# Exploring a minibinder interface with a DoxX family protein

The target, a DoxX family protein from Alloactinosynnema sp. L-07: MLRRLARPMLAAIFIGGGLESLRDPAAHAEQAKALLDRLPGDSHTLVRLDGAVKVGAGAALALGRFPKASALLLFASLVPTTLGAHRFWAEKDAAVAKQEQVHFAKNLGLLGGLLLAITAAERQR

The starting binder, 94 residues long: SLEELVEKLNGILYSEHMTAGSIAANAKTLKEAKAALKEAKKRLKRALKSLKKAFKELGYDPKTESIYLIVVAVAKIFFGEMFKDLKKKIKELQ

This is the structural model for those sequences.
């Protein structure tokens, strides 16, 4: 019961975030520039692709379709997003650094929740 | 239980990385930046030891559980990016 509720709640965050990446890829590309500059391909295209992955995998997770694959894909997407967007250890402004540290911590919580979703899917196989 | 393991693994990564990152963010001098890098390397080693110990204490084999490998990879990646930025800061302060 509770695991069924956790999947839609977890999914909503990724669907929302993915839609924002699709809506405004330029802002997200600039925020994650330090990481995106190391990847092949156009930064706007990469942000839009990541957004599409989050919406698609988030929807699949919410519906209980392919829960292990969906959770793994979201996990794989969230790691570089966190490193690109929330490098609090490198922020020069102390107030901004604290704000980014909070976002980083929230993303660590989401990664933990995705690991729980992966373990739940493995036991139900 | 795997839920208990995931919570413990997440807590270890949170405490070690967040503390090392706070020290790195507050490092303003060359001496402080060098100390922050040394501290971050020490904390990664401690985090990896703690992750392995937690896995074994709860009765799980690190060699057979994909979750262990995933968490270790994440720890190395997150600390690795912090090392990169600290080394850049050290170069800038020299």
């Amino acid at each position: 019961m509770l695991r069924r509720l956790a999947r839609p709640m977890l999914a909503a965050i990724f669907i929302g975030g993915g839609l924002e990446s699709l809506r405004d890829p330029a802002a997200h590309a600039e925020q994650a520039k330090a990481l995106l500059d190391r990847l092949p391909g156009d930064s706007h295209t990469l942000v839009r692709l990541d957004g599409a992955v989050k919406v698609g995998a988030g929807a699949a997770l919410a519906l209980g379709r392919f829960p292990k694959a969906s959770a793994l894909l979201l996990f794989a997407s969230l790691v570089p997003t966190t490193l690109g967007a929330h490098r609090f250890w490198a922020e020069k402004d102390a107030a901004v650094a604290k704000q980014e540290q909070v976002h980083f911590a929230k993303n660590l919580g989401l990664l933990g929740g995705l690991l729980l979703a992966i373990t739940a899917a493995e036991r139900q196989r | 239980s795997l839920e208990e393991l995931v919570e413990k693994l997440n807590g270890i990564l949170y405490s070690e990385h967040m503390t090392a990152g706070s020290i790195a963010a507050n490092a303003k001098t060359l001496k402080e930046a060098k100390a922050a890098l040394k501290e971050a390397k020490k904390r990664l080693k401690r985090a990896l030891k703690s992750l392995k110990k937690a896995f074994k204490e709860l009765g799980y084999d690190p060699k057979t559980e994909s979750i262990y490998l995933i968490v270790v990879a994440v720890a190395k990646i997150f600390f690795g990016e912090m090392f990169k930025d600290l080394k850049k800061k050290i170069k800038e302060l020299q």

The target site is mostly helical. Its nonpolar residues include F75, L83, F88, W89, F104 and L108, and its charged ones include R38, R87, E122 and R123. The binder meets it with helices 1 and 3.

All structures and binding changes here come from computation, not laboratory measurement. Each trial mutates the current lead, initially the starting binder.

## Trial 1

What does D85Q do on helix 3? Binder D85 forms a salt bridge with target R87, hydrogen-bonds to W89 and touches A90.

The variant is predicted to bind more weakly. Glutamine still touches target W89 and A90 but loses both polar interactions, the likely cause.

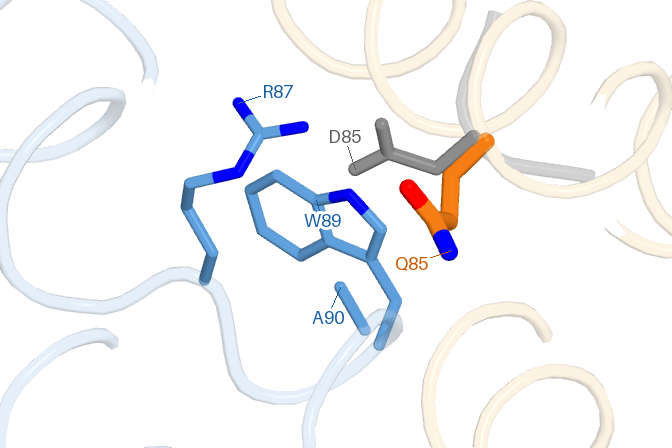
D85Q, with the old side chain gray, the new one orange, and target R87, W89 and A90 blue. Dashes in these pictures mark polar contacts in a single prediction; the description keeps to bonds found in a majority of the models.

## Trial 2

How does A25L fare, where the helix 1 alanine rests against target W89?

Predicted affinity is about the same, and alanine stays. Leucine contacts target A97 instead, perhaps an even trade.

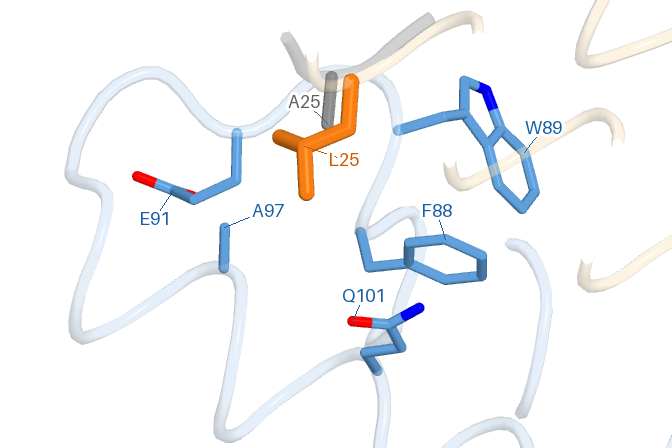
A25L beside target F88, W89 and A97.

## Trial 3

What follows from E81D/K84D on helix 3? Binder E81 pairs with target R38 and R87 and touches L83, while binder K84 sits near the like-charged R38.

The design falls far behind in the prediction. It cannot be placed reliably on the target, so contacts explain neither mutation's effect.

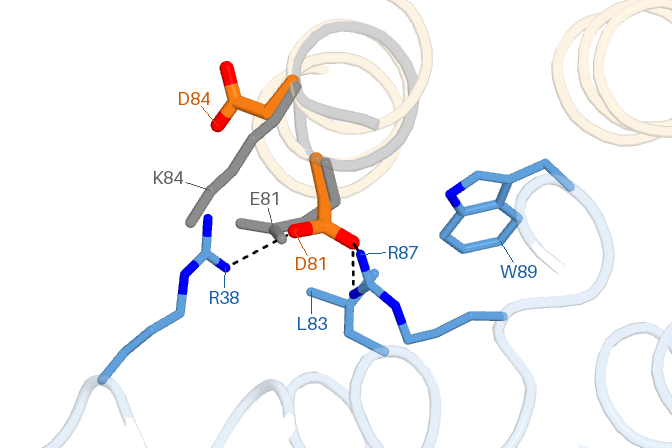
E81D/K84D with target R38, L83, R87 and W89.

## Trial 4

What about L2Q/Y14R/M82I? On helix 1, L2 touches target T119, and Y14 touches target A105 and L108. On helix 3, M82 meets target W89.

The prediction hardly moves, and the current lead stands. Binder Q2 and I82 keep their partners, while R14 touches target L108 and hydrogen-bonds to the backbone of A105. These positions seem tolerant, though opposing effects could cancel.

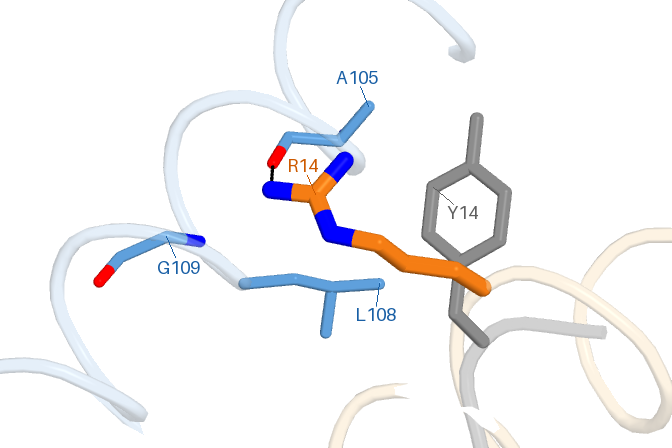
Y14R near target A105, L108 and G109.

## Trial 5

How does M18L/S66G/E81S compare? M18 on helix 1 nestles among target F88, Q101, F104, A105 and L108. On helix 3, S66 hydrogen-bonds to target E122, and E81 bridges target R38 and R87.

The modelled interface deteriorates. Leucine loses target Q101, glycine has no stable contact, and serine makes neither salt bridge. Any of these losses could contribute.

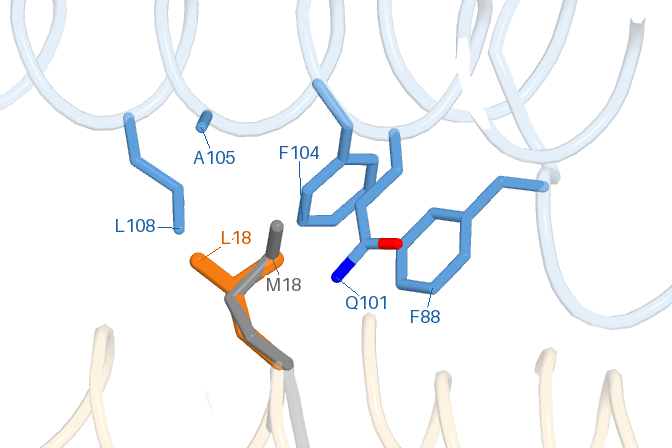
M18L among target F88, Q101, F104, A105 and L108.

## Trial 6

What happens with F78D? This helix 3 ring lies against target L83, F104, L108 and L111.

The variant is far less likely to bind, by the model, and no dependable arrangement emerges. Burying a carboxylate among nonpolar groups probably costs hydration without supplying a compensating partner.

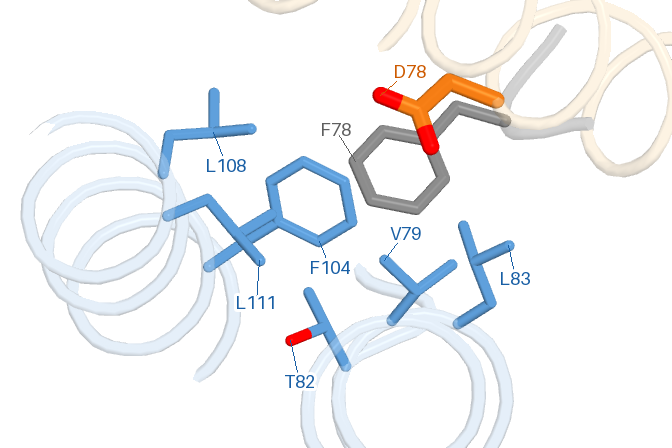
F78D with target L83, F104, L108 and L111.

## Trial 7

How does H17F affect helix 1, where histidine meets target F88, W89 and F104?

It comes out ahead in the prediction and becomes the current lead. Phenylalanine has the same partners, suggesting that this aromatic cluster prefers a less polar ring.

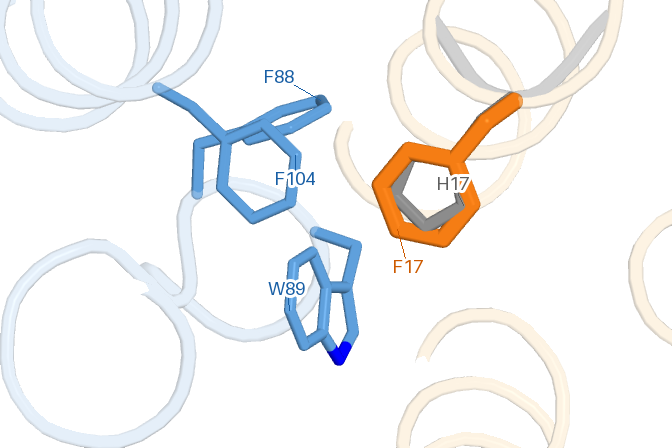
H17F against target F88, W89 and F104.

## Trial 8

What comes of A24V/I70M? A24 on helix 1 only grazes target W89, and I70 on helix 3 contacts target F75.

Predicted affinity is higher, and both mutations are kept. Valine settles against target W89, while methionine reaches L72 and L115 as well as F75. Fuller nonpolar packing at either position may be responsible.

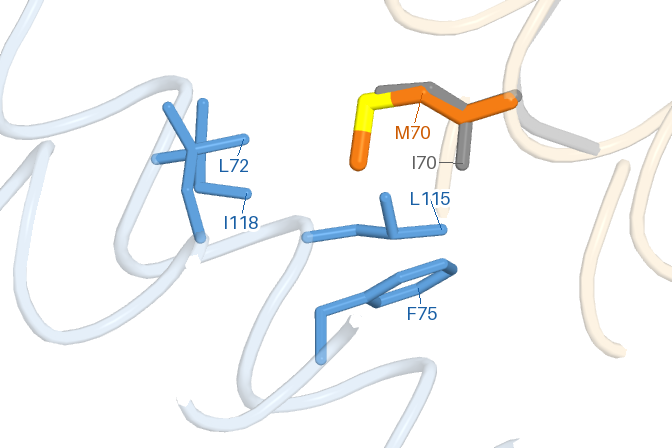
I70M with target L72, F75, L115 and I118.

## Trial 9

Does L2Q/K84Y change the picture? Binder L2 touches target T119, and binder K84 lies near target R38.

The pair is predicted to bind more tightly and joins the current lead. Glutamine retains the T119 contact, and tyrosine lies against R38. Reduced charge repulsion is one possible contribution, but the two mutations' effects cannot be separated.

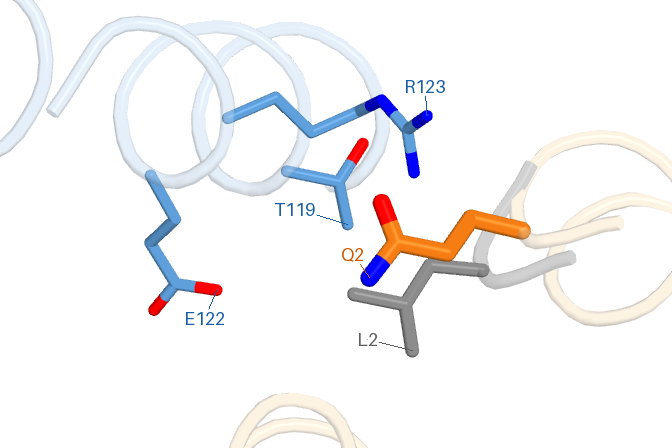
L2Q beside target T119, E122 and R123.

## Trial 10

What does N10Y do? In the current lead, this helix 1 asparagine just brushes target L108, G109 and G112.

The designs are roughly level in the prediction, so asparagine remains. Tyrosine covers those residues and hydrogen-bonds to the backbone of target G109, showing that added contact need not raise predicted affinity.

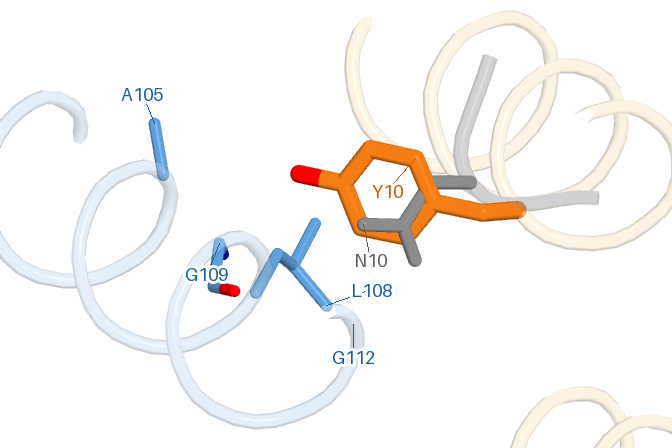
N10Y over target L108, G109 and G112.

## Trial 11

How does helix 3 respond to S66G/V74R/E81N? The serine skims target E122, the valine touches target F75, and the glutamate pairs with target R38 and R87.

Predicted affinity is lower. Glycine makes no lasting contact, arginine lies against target F75, V79 and L111, and asparagine replaces the salt bridges with hydrogen bonds. Lost charge pairing, or a new charge in oily surroundings, may be the cost.

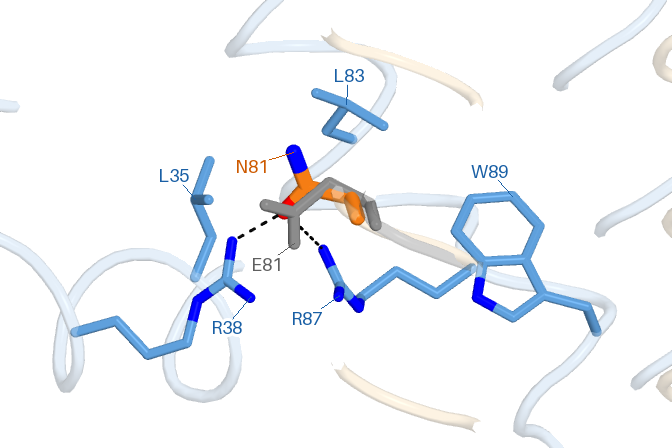
E81N with target R38, L83 and R87.

## Trial 12

What is the effect of A25G, which removes a helix 1 methyl group touching target W89?

Predicted binding is essentially unchanged, and the mutation is left out. Glycine scarcely reaches W89, so this small contact appears dispensable.

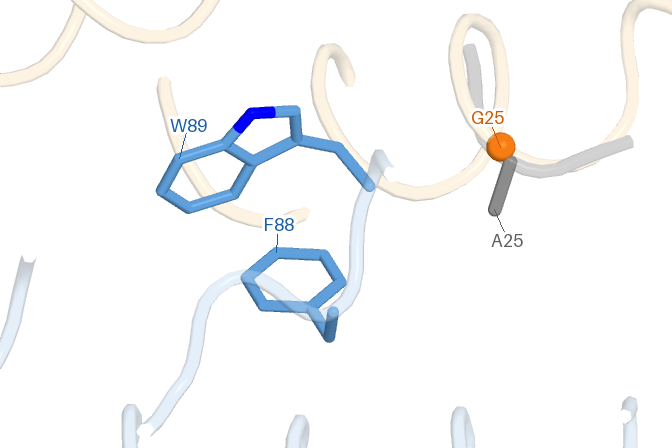
A25G beside target F88 and W89.

## Trial 13

How does S22L/E81D turn out? S22 on helix 1 lightly touches target F88 and Q101, while binder E81 engages target R38, R87 and L83.

The modelled interface deteriorates sharply. Leucine rests on target Q101 and aspartate keeps both salt bridges, so the contacts offer no clear explanation. Trial 3 also contains E81D, casting suspicion on the shorter acid, but neither trial isolates it.

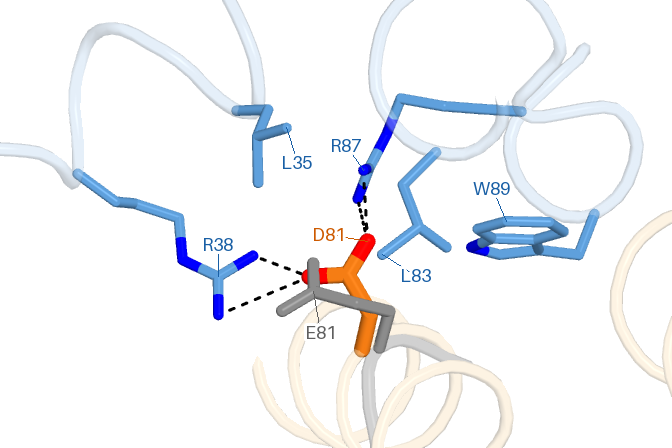
E81D near target R38, L83 and R87.

## Trial 14

What results from F17K/E81P? Binder F17 sits among target F88, W89 and F104, and binder E81 spans target R38 and R87.

By the model, binding is much less likely, with no trustworthy placement of the binder. Lysine may suit the aromatic cluster poorly, while proline removes an acid and may distort helix 3.

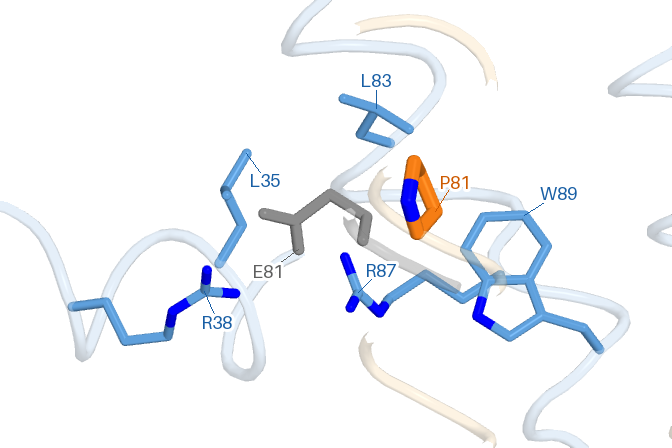
E81P, laid onto the current lead's pose, with target R38, L83 and R87.

## Trial 15

Where does V6T/V74Y land? V6 on helix 1 contacts target G112, L115 and L116, and V74 on helix 3 contacts target F75.

It comes out behind in the prediction. Threonine loses target G112, while tyrosine adds L108 and L111. Both bring a hydroxyl to a nonpolar surface, and tyrosine may also crowd it.

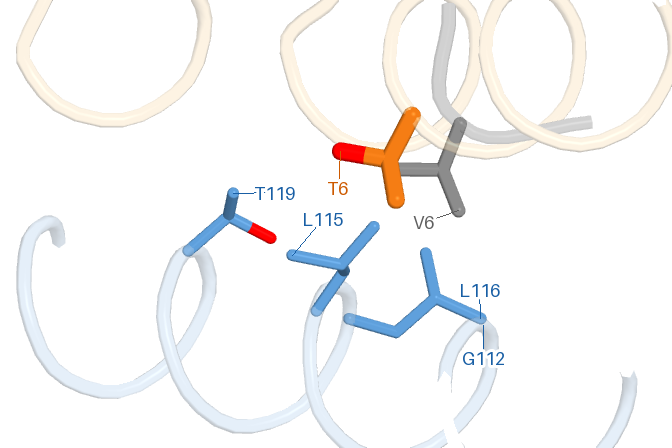
V6T against target G112, L115 and L116.

## Trial 16

What happens with S15Q/L69K/Y84K? S15 on helix 1 and L69 on helix 3 have no consistent target partner, while binder Y84 rests on target R38.

Predicted affinity holds about steady, and the current lead is retained. Binder Q15 and K69 also lack stable contacts, and K84 again approaches target R38. That repulsion therefore seems minor, which cautions against crediting trial 9 to tyrosine alone.

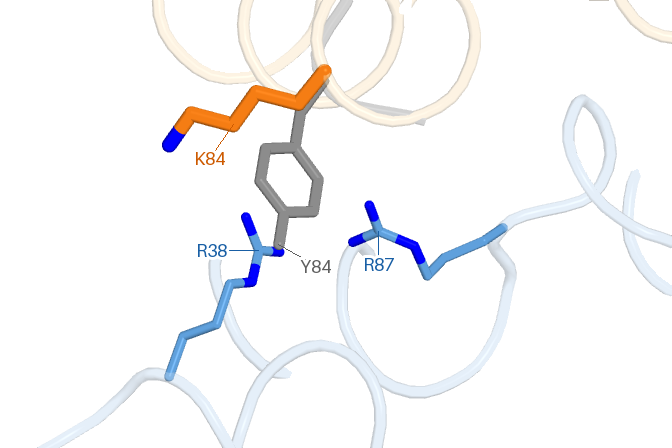
Y84K beside target R38 and R87.

## Trial 17

How does N10H/Y14F/F78M perform? On helix 1, N10 grazes target L108, G109 and G112, and Y14 meets target A105 and L108. On helix 3, F78 contacts target L83, F104, L108 and L111.

The modelled interface improves, making this the current lead. Histidine hydrogen-bonds to the backbone of target L108 and touches G112. Phenylalanine keeps tyrosine's partners, and methionine retains target L83, F104 and L108. The hydrogen bond or adjusted nonpolar packing may help, but the gain belongs to the set.

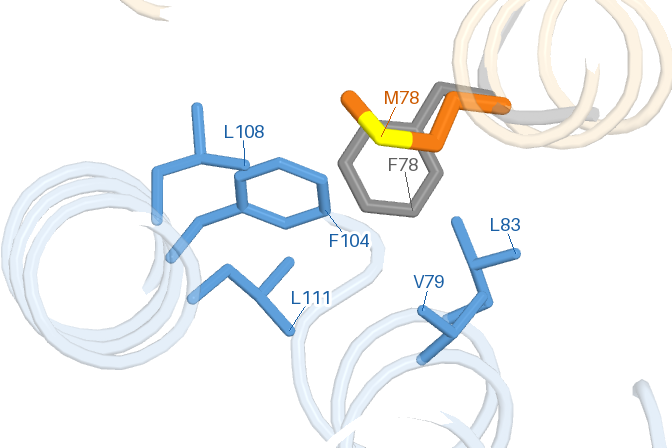
F78M among target L83, F104, L108 and L111.

## Trial 18

What does M18W/M78I bring? Binder M18 touches target F88, Q101, F104, A105 and L108, and binder M78 touches target L83, F104 and L108.

Weaker binding is predicted, so neither mutation is kept. Tryptophan holds only target Q101 and A105, isoleucine loses target L108, and binder F17 parts from target F88 and W89. The bulky ring or the branched chain may disturb packing that flexible methionine accommodates.

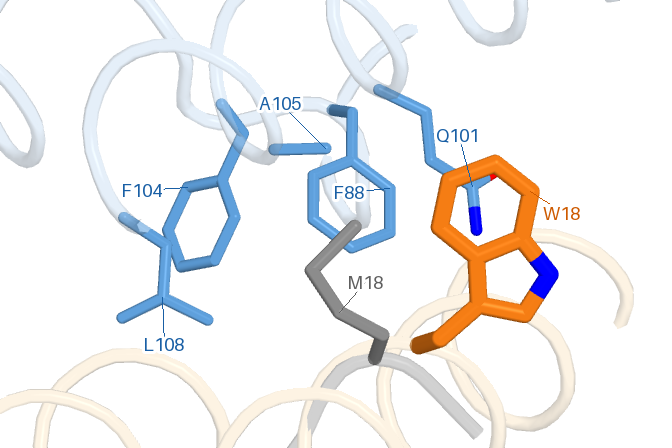
M18W with target F88, Q101, F104, A105 and L108.

## What the target wants

The best design carries L2Q/N10H/Y14F/H17F/A24V/I70M/F78M/K84Y. It comes out far ahead of the start in the prediction, with a confidently modelled interface.

Its sequence: SQEELVEKLHGILFSEFMTAGSIVANAKTLKEAKAALKEAKKRLKRALKSLKKAFKELGYDPKTESIYLMVVAVAKIMFGEMFYDLKKKIKELQ

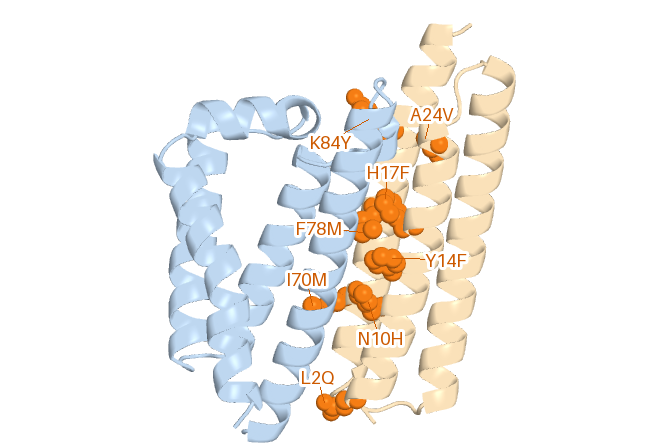
The final complex, with the target pale blue, the binder pale orange, and side chains that differ from the start as orange spheres.

The predictions favor a nonpolar center, with binder F17 against target F88, W89 and F104, binder M18 alongside, and methionine or phenylalanine at binder position 78. Binder V6, F14, V24, M70 and V74 extend this surface, and H10 bonds to the target backbone. Apart from F17, the retained mutations arrive in groups, so their individual value is uncertain.

At the charged edge, the predictions favor acids: binder E81 facing target R38 and R87, and binder D85 facing target R87 and W89. Binder position 25 appears permissive, as do 15, 69 and perhaps 84.

They argue against aspartate at binder position 78 and against neutralizing D85 with glutamine. On the weaker evidence of combined mutations, they also discourage shortening or neutralizing binder E81, placing proline there, putting charge at 17 or 74, and crowding 18 or 74 with large rings.